Client: The target is an SRPBCC domain-containing protein from Flammeovirga, possibly a single domain of it.

Target sequence: MEENKKVIVTEEFTVSKSLLWEVITQHSHQINWFFSNIPSFELEVGYQVLFDVETPNRVFPHFWKVLAIQPQKSFTLLREYQGFDGSSEVCFSIESLSENSSRLTLTHTVTDPFSQDIEEFRYESCLGGWNYFIKKNLKQYIDRLVIK

Starting design, a 67-residue minibinder: MLSLAEVMEIVGEYIRGKDKSLGGYTLEELLEQVEEYLKQKGITKKDRRQLDFYEEQLKKEIKKRKQ

Predicted starting complex, target first:
Amino acid sequence: MEENKKVIVTEEFTVSKSLLWEVITQHSHQINWFFSNIPSFELEVGYQVLFDVETPNRVFPHFWKVLAIQPQKSFTLLREYQGFDGSSEVCFSIESLSENSSRLTLTHTVTDPFSQDIEEFRYESCLGGWNYFIKKNLKQYIDRLVIK
Amino acid sequence: MLSLAEVMEIVGEYIRGKDKSLGGYTLEELLEQVEEYLKQKGITKKDRRQLDFYEEQLKKEIKKRKQ
């Protein structure tokens, strides 16, 4: 994905903003809709993790750092890959639509260019991945949480 | 002294659980080299972020082993 190019994914959920915030920020939830092997996560500026994400092509050592937090509104992660060029920021931003409905906007912005020879770094791959996580996995997970 | 690339690879693989051998070095030896690179003015911002994280993780592991 080239510098200054953005992936933007927006989805609506039939839960309060407060519950959506918990689901996207708590490690115990993240491992159910995001990456199941995230080793730890605390929502505090400067918190960092390094863990592997494997695709059919190769292993990507994800490095995340919490850059900014607006409680109940948004948080931003630095995302880099150990051993690969490139740097990016991932912002999760939420808003209430009603008492029991909310919206998540995911914005993934490149701040230093990634190699375009690597398919997983291309825009289409990144968009496909975020659609999978936000529009499919997160949606299904939240539906399970509210069903007895 | 290991090159920056070698330090990054060895410590990174240890932290990720890919290779626990530490390239035959002790945690303390690798921490010392990480800290020496952190003193250099010419490293990139990305490398500094990685070395800061490595320093933190190595210190944590050293402390854990002493408990």

Where does the binder sit?

Consultant: On a surface made mostly of strands. The target offers a hydrophobic patch around L50 and F63, acidic side chains at D52, E54 and E80, and a loop that includes Q82 through G86. The binder meets it with helix 1, helix 3 and a loop residue. All structures and outcomes here are computed predictions, with nothing measured.

Client: What does the binder mutation K46N do?

Consultant: The modelled interaction gets weaker. In helix 3, K46 lies against the target's E80 and hydrogen bonds to the backbone of Y81 and F84. Asparagine is shorter and uncharged, but the variant cannot be placed reliably, so its contacts are unknown. The starting sequence remains the working design.

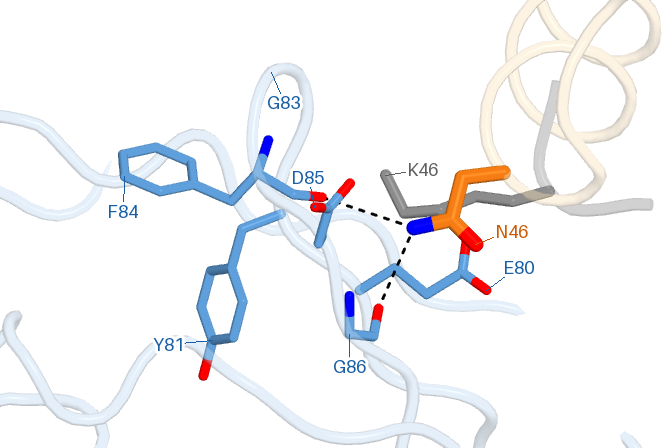
Binder mutation K46N near target E80, Y81 and F84, with the old side chain gray, the new one orange and target residues blue. Throughout, dashed lines are the polar contacts of just the one model drawn; the text goes by what most predictions agree on, which may be fewer bonds.

Client: How about Q50F?

Consultant: It strengthens the modelled interaction. The glutamine in helix 3 rests on the target's F63 and Q82, and phenylalanine keeps those contacts while also reaching E80. A nonpolar side chain probably suits the ring of F63 better than an amide does. Q50F enters the working design.

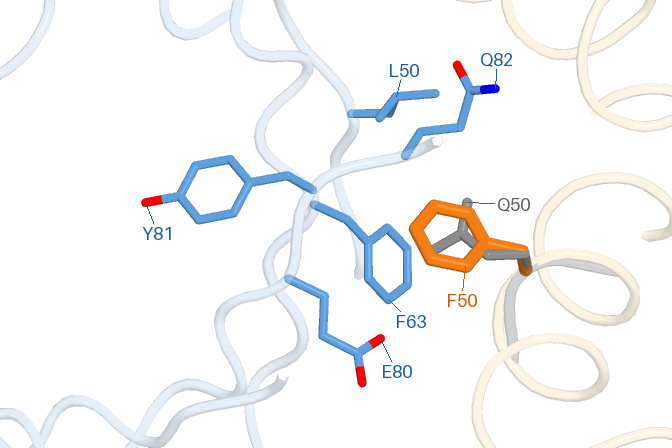
Q50F beside target F63, E80 and Q82.

Client: What happens with M8A?

Consultant: The modelled interaction is about the same. The methionine in helix 1 only grazes the target's Q82, while the alanine hydrogen bonds to it through the backbone, which needs no particular side chain. M8 stays.

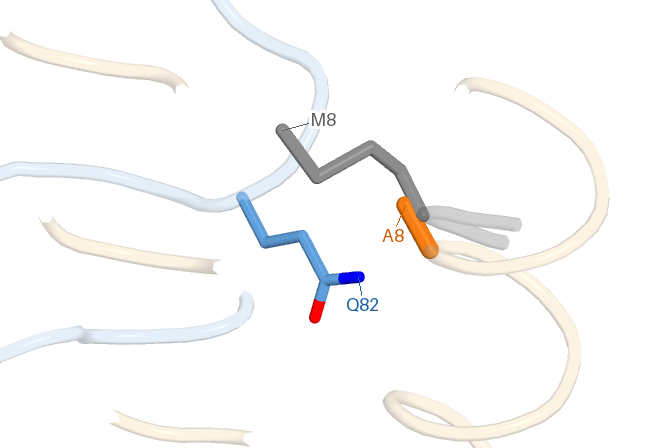
M8A with target Q82.

Client: And I15V+R16N+R49Q+F50G?

Consultant: The modelled interaction gets much weaker, with no dependable placement of the binder. In helix 1, I15 and R16 cover the target's L50, and R16 forms a salt bridge with D52. In helix 3, R49 pairs with the target's E80 and F50 covers F63. Losing charge and nonpolar bulk together is a plausible cause, though no single mutation can be blamed. None is kept.

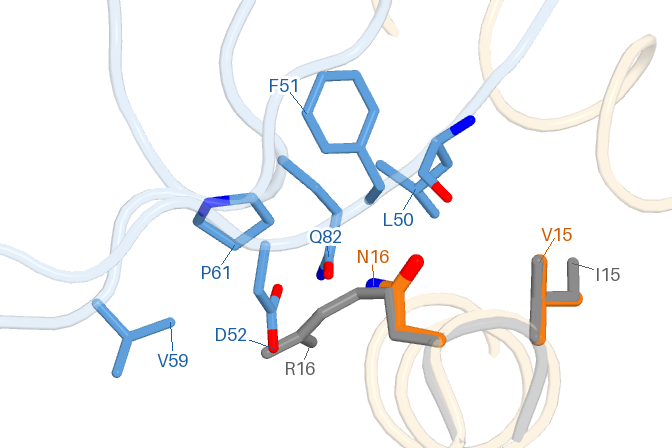
R16N and I15V near target L50, D52 and P61, with the variant laid onto the earlier design's pose.

Client: What comes of K18R+F50Y+F53L+Y54Q?

Consultant: A much weaker modelled interaction, so all are set aside. In the binder's loop, R18 keeps the salt bridge to the target's D52 and adds E54 and V59. In helix 3, Y50 hydrogen bonds to the target's E80, L53 loses phenylalanine's contact with V49, and Q54 just brushes Q82. The binder's E56 also loses its hydrogen bond to the target's Q48. Poorer packing around position 53 might outweigh the new polar contacts, but this variant cannot separate the effects.

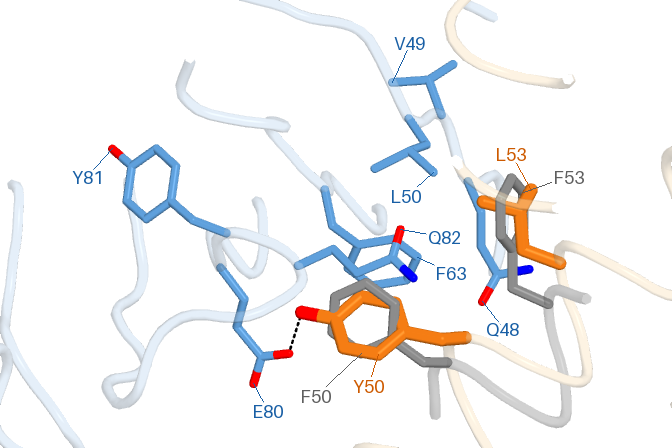
F50Y and F53L among target Q48, V49, L50, F63 and E80.

Client: What about F53W?

Consultant: It weakens the modelled interaction sharply. The binder's F53 nestles among the target's Q48, V49, L50 and F63, whereas the tryptophan variant has no trustworthy pose. The larger ring may not fit that space. F53 stays.

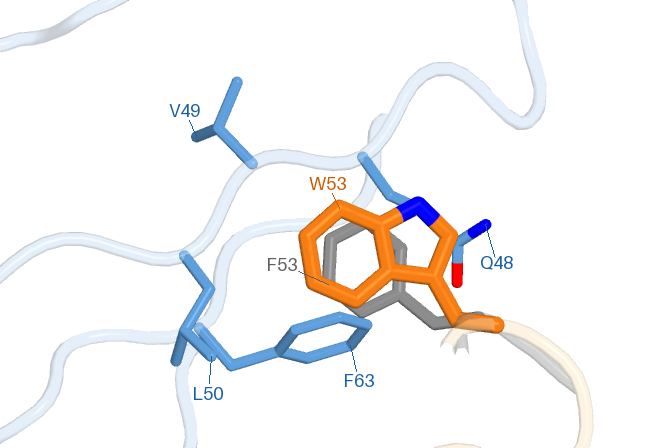
F53W with target Q48, V49, L50 and F63.

Client: And F53Q?

Consultant: Again the modelled interaction is far weaker, and the binder's placement is uncertain. Glutamine offers a polar amide where phenylalanine covers the target's L50 and F63. Together with the tryptophan result, this suggests that both shape and hydrophobicity matter here, and the working design keeps F53.

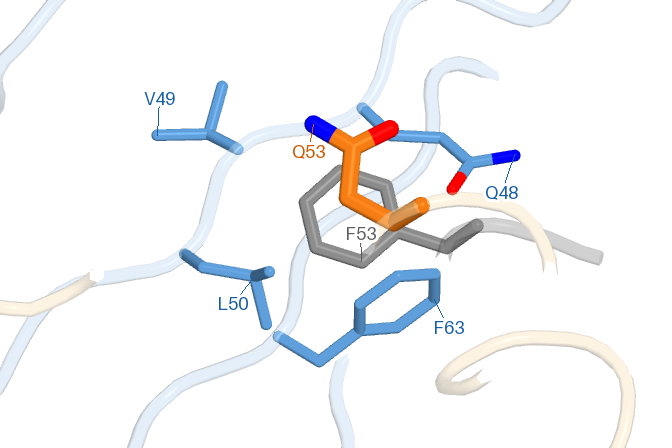
F53Q with target Q48, V49, L50 and F63.

Client: How does M8Q fare?

Consultant: The modelled interaction hardly changes. Like alanine, glutamine makes a backbone hydrogen bond to the target's Q82 in place of methionine's light touch. This side chain seems to matter little, and M8 is retained.

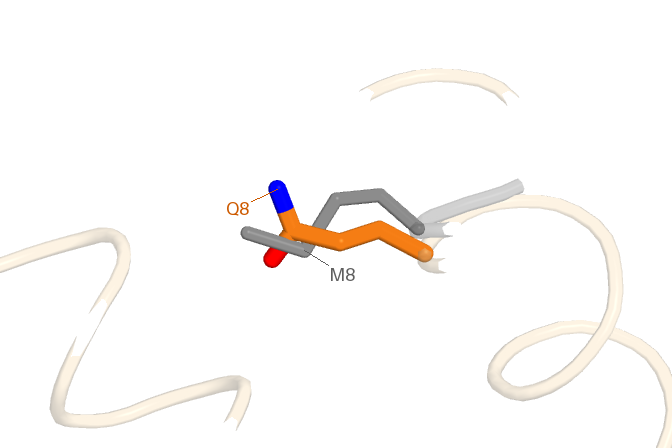
M8Q, with no target residue close enough to be drawn.

Client: What does G42N do?

Consultant: It leaves the modelled interaction essentially unchanged. Neither glycine nor asparagine at this binder loop position makes lasting contact with the target, so the mutation is not adopted.

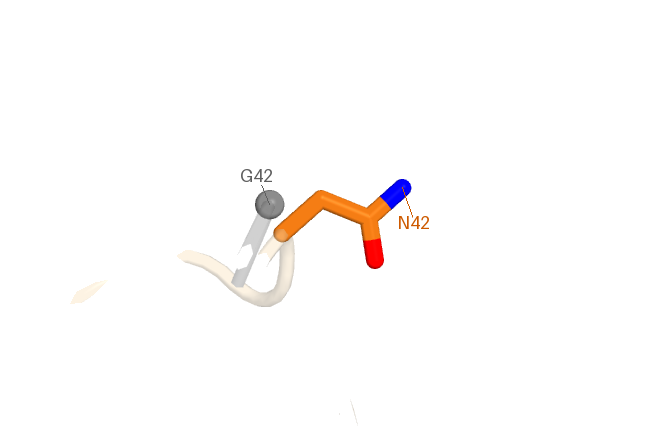
G42N, with no target residue near enough to show.

Client: What about K18R alone?

Consultant: The modelled interaction gets stronger. Lysine forms a salt bridge with the target's D52, while arginine bridges both D52 and E54 and leans on V59. Its longer reach and broad charged end probably suit this acidic pair. K18R joins the working design, and the gain suggests that the earlier combination containing it suffered from its other mutations.

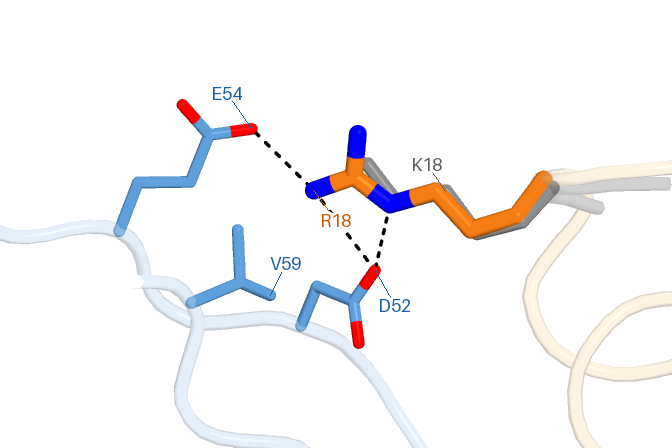
K18R with target D52, E54 and V59.

Client: And R49Y?

Consultant: That makes the modelled interaction much weaker. The binder's R49 lies against the target's L78 and forms a salt bridge with E80. Tyrosine cannot supply that charge, and its rigid ring may fit poorly, though the predicted pose is too uncertain to tell. R49 stays.

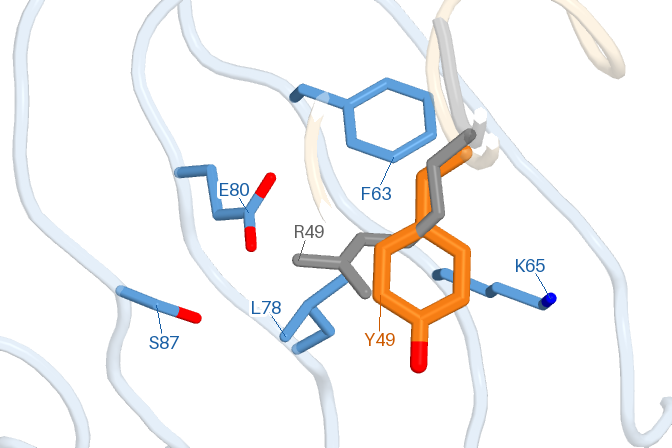
R49Y near target F63, L78 and E80.

Client: How does G12S+R18K+F50R+E61Q turn out?

Consultant: The modelled interaction weakens. On the binder, position 12 in helix 1 skims the target's L50 and Q82 either way, and position 61 in helix 3 stays out of contact. K18 bridges the target's D52 and E54 but loses V59. R50 remains against the target's F63, with a salt bridge to E80 and a hydrogen bond to Q82. Undoing the earlier arginine gain may contribute, as may putting a charge beside F63, but neither is isolated here. The working design is unchanged.

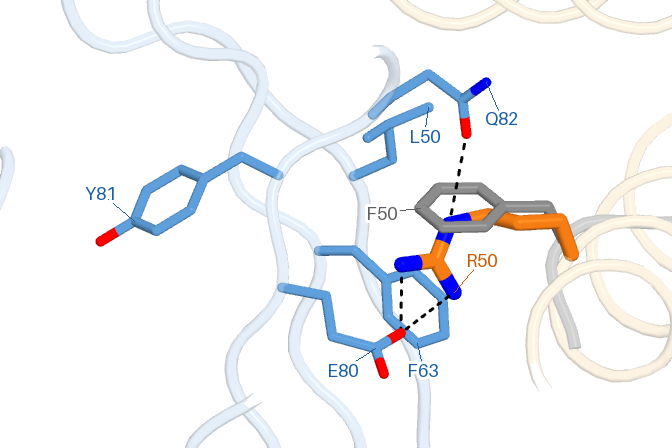
F50R beside target F63, E80 and Q82.

Client: What happens with R18F?

Consultant: The modelled interaction becomes far weaker. Phenylalanine still touches the target's D52, but the salt bridges to D52 and E54 disappear, along with the V59 contact. A nonpolar ring is presumably a poor partner for these carboxylates, so R18 stays.

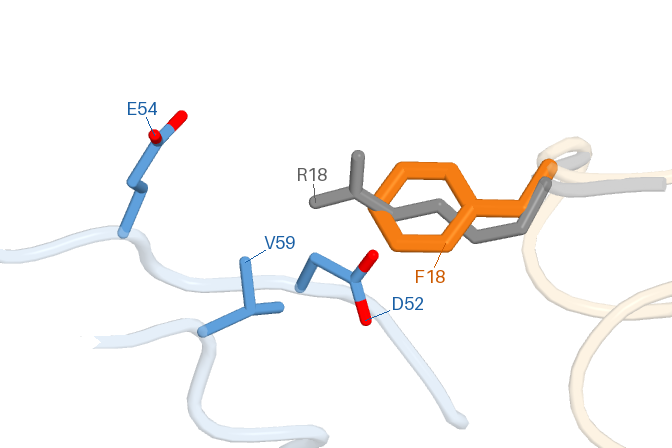
R18F with target D52, E54 and V59.

Client: And Y54F?

Consultant: It gives a stronger modelled interaction. The binder's tyrosine hydrogen bonds to the target's Q82, while phenylalanine, lacking the hydroxyl, only lightly touches Q82 and L50. The binder's R18 also settles against the target's D52. These contacts do not clearly explain the gain, although the hydrogen bond appears dispensable. Y54F is carried forward.

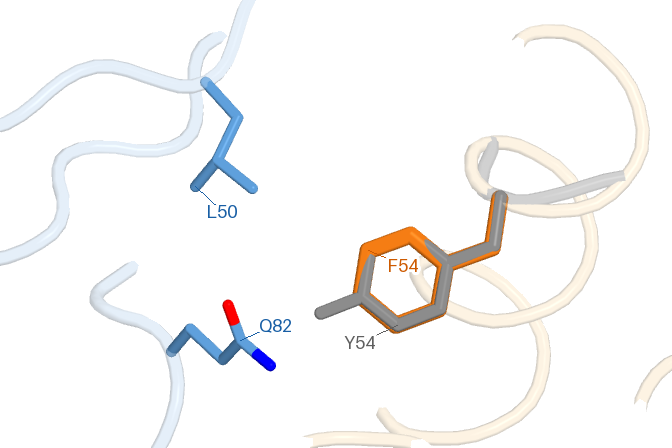
Y54F near target L50 and Q82.

Client: What does K46E do?

Consultant: The modelled interaction gets weaker. In the working design, K46 rests on the target's E80 and hydrogen bonds to the backbone of F84 and G86. Glutamate loses those bonds and brings a negative charge close to E80 and D85, which likely repel it. K46 is kept.

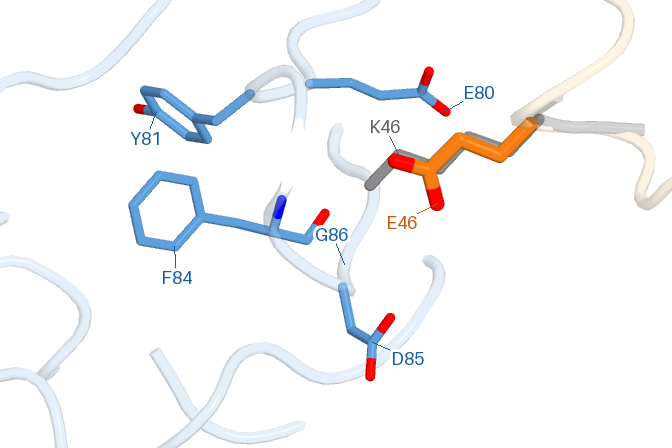
K46E near target E80, F84, D85 and G86.

Client: How about F50L?

Consultant: There is no real change in the modelled interaction. Leucine covers the target's F63 and Q82 as phenylalanine does, so an aromatic ring seems unnecessary. Nearby contacts shift: the binder's K46 trades the target's G86 backbone for that of Y81, R16 loses a hydrogen bond to Q82, and R18 lies less closely against D52. F50 stays in the working design.

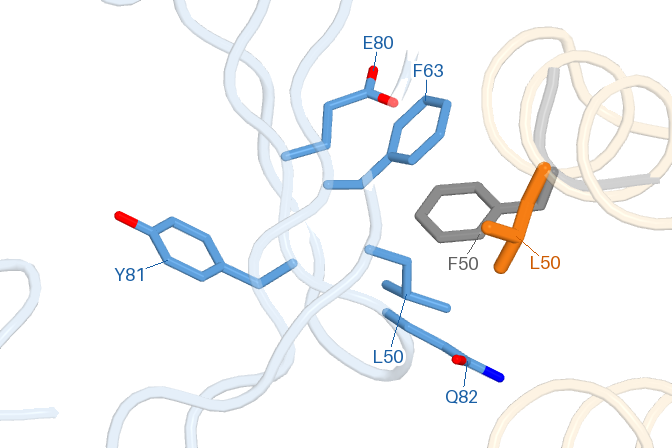
F50L beside target F63 and Q82.

Client: What does K46N do in the current working design?

Consultant: It greatly weakens the modelled interaction. Asparagine keeps the hydrogen bond to the target's G86 backbone but loses the one to F84 and the contact with E80. The binder's F50 picks up the target's Y81, apparently without compensating. In this setting the shorter, neutral side chain seems to hold the target loop less well, and it is not adopted.

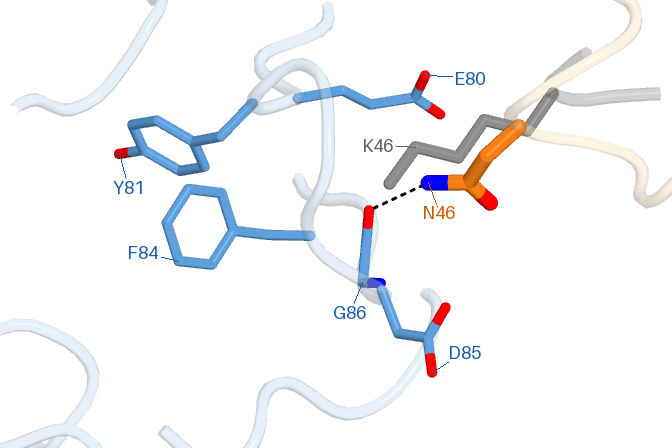
K46N near target E80, F84 and G86.

Client: And F50S?

Consultant: The modelled interaction is much weaker. Serine hydrogen bonds to the target's Q82 but no longer covers F63. The binder's R16 and K46 change their hydrogen bonds just as they do with leucine, which is tolerated, so the missing nonpolar bulk is the likelier cause. The working design keeps F50.

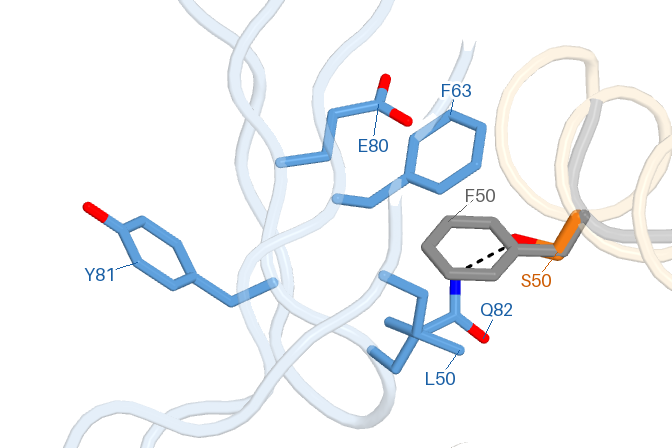
F50S beside target F63 and Q82.

Client: What comes of A5K+V7L+K46N+F50L?

Consultant: The modelled interaction gets stronger, and the whole set is kept. Positions 5 and 7 in helix 1 have no persistent target contact before or after. The binder's L50 covers the target's F63 and Q82, while N46 hydrogen bonds to the G86 backbone and this time stays against E80, though the bond to F84 is gone. R16 loses its hydrogen bond to the target's Q82, and R18 loosens against D52.

The contacts do not explain the gain. Alone, K46N weakens the modelled interaction and F50L is neutral, while A5K and V7L have no separate variants. The effect of a mutation can evidently depend on its companions, and the credit belongs to the combination.

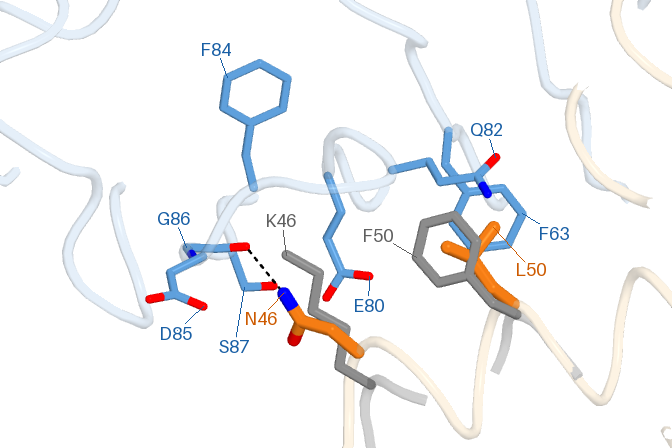
K46N and F50L near target F63, E80, Q82 and G86.

Client: Which design is best overall?

Consultant: That one, which differs from the start by A5K+V7L+K18R+K46N+Q50L+Y54F. Its modelled interaction is much stronger than the starting design's, and its interface is predicted with confidence.

Final sequence: MLSLKELMEIVGEYIRGRDKSLGGYTLEELLEQVEEYLKQKGITKNDRRLLDFFEEQLKKEIKKRKQ

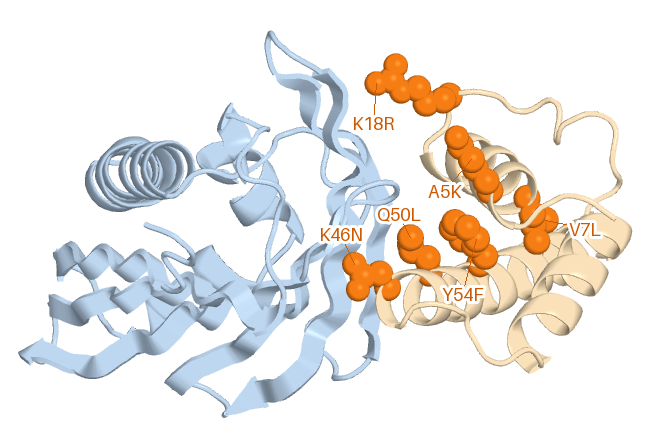
The whole final complex, with the target pale blue, the binder pale orange and side chains that differ from the start as orange spheres.

Client: So what does this target want from a binder?

Consultant: The predictions favor a well-fitted hydrophobic center with positive charges around it. That means phenylalanine at binder position 53, over the target's L50 and F63, and leucine or phenylalanine at binder position 50, against F63 and Q82. At binder position 54, phenylalanine is preferred to tyrosine.

For the acidic residues, they favor binder R18 facing the target's D52 and E54, and binder R49 facing E80. The binder's I15, R16 and E56 also remain in the interface, meeting the target's L50, D52 and Q48 respectively, though none is mutated alone. Binder position 46 appears to need a hydrogen bond donor for the target's loop backbone: lysine serves, while asparagine is favored only in the final combination. Binder positions 8 and 42 tolerate the changes tried.

The predictions argue against tryptophan or glutamine at binder position 53, serine at 50, aromatic rings in place of R18 or R49, and a negative charge at 46, beside the target's E80 and D85.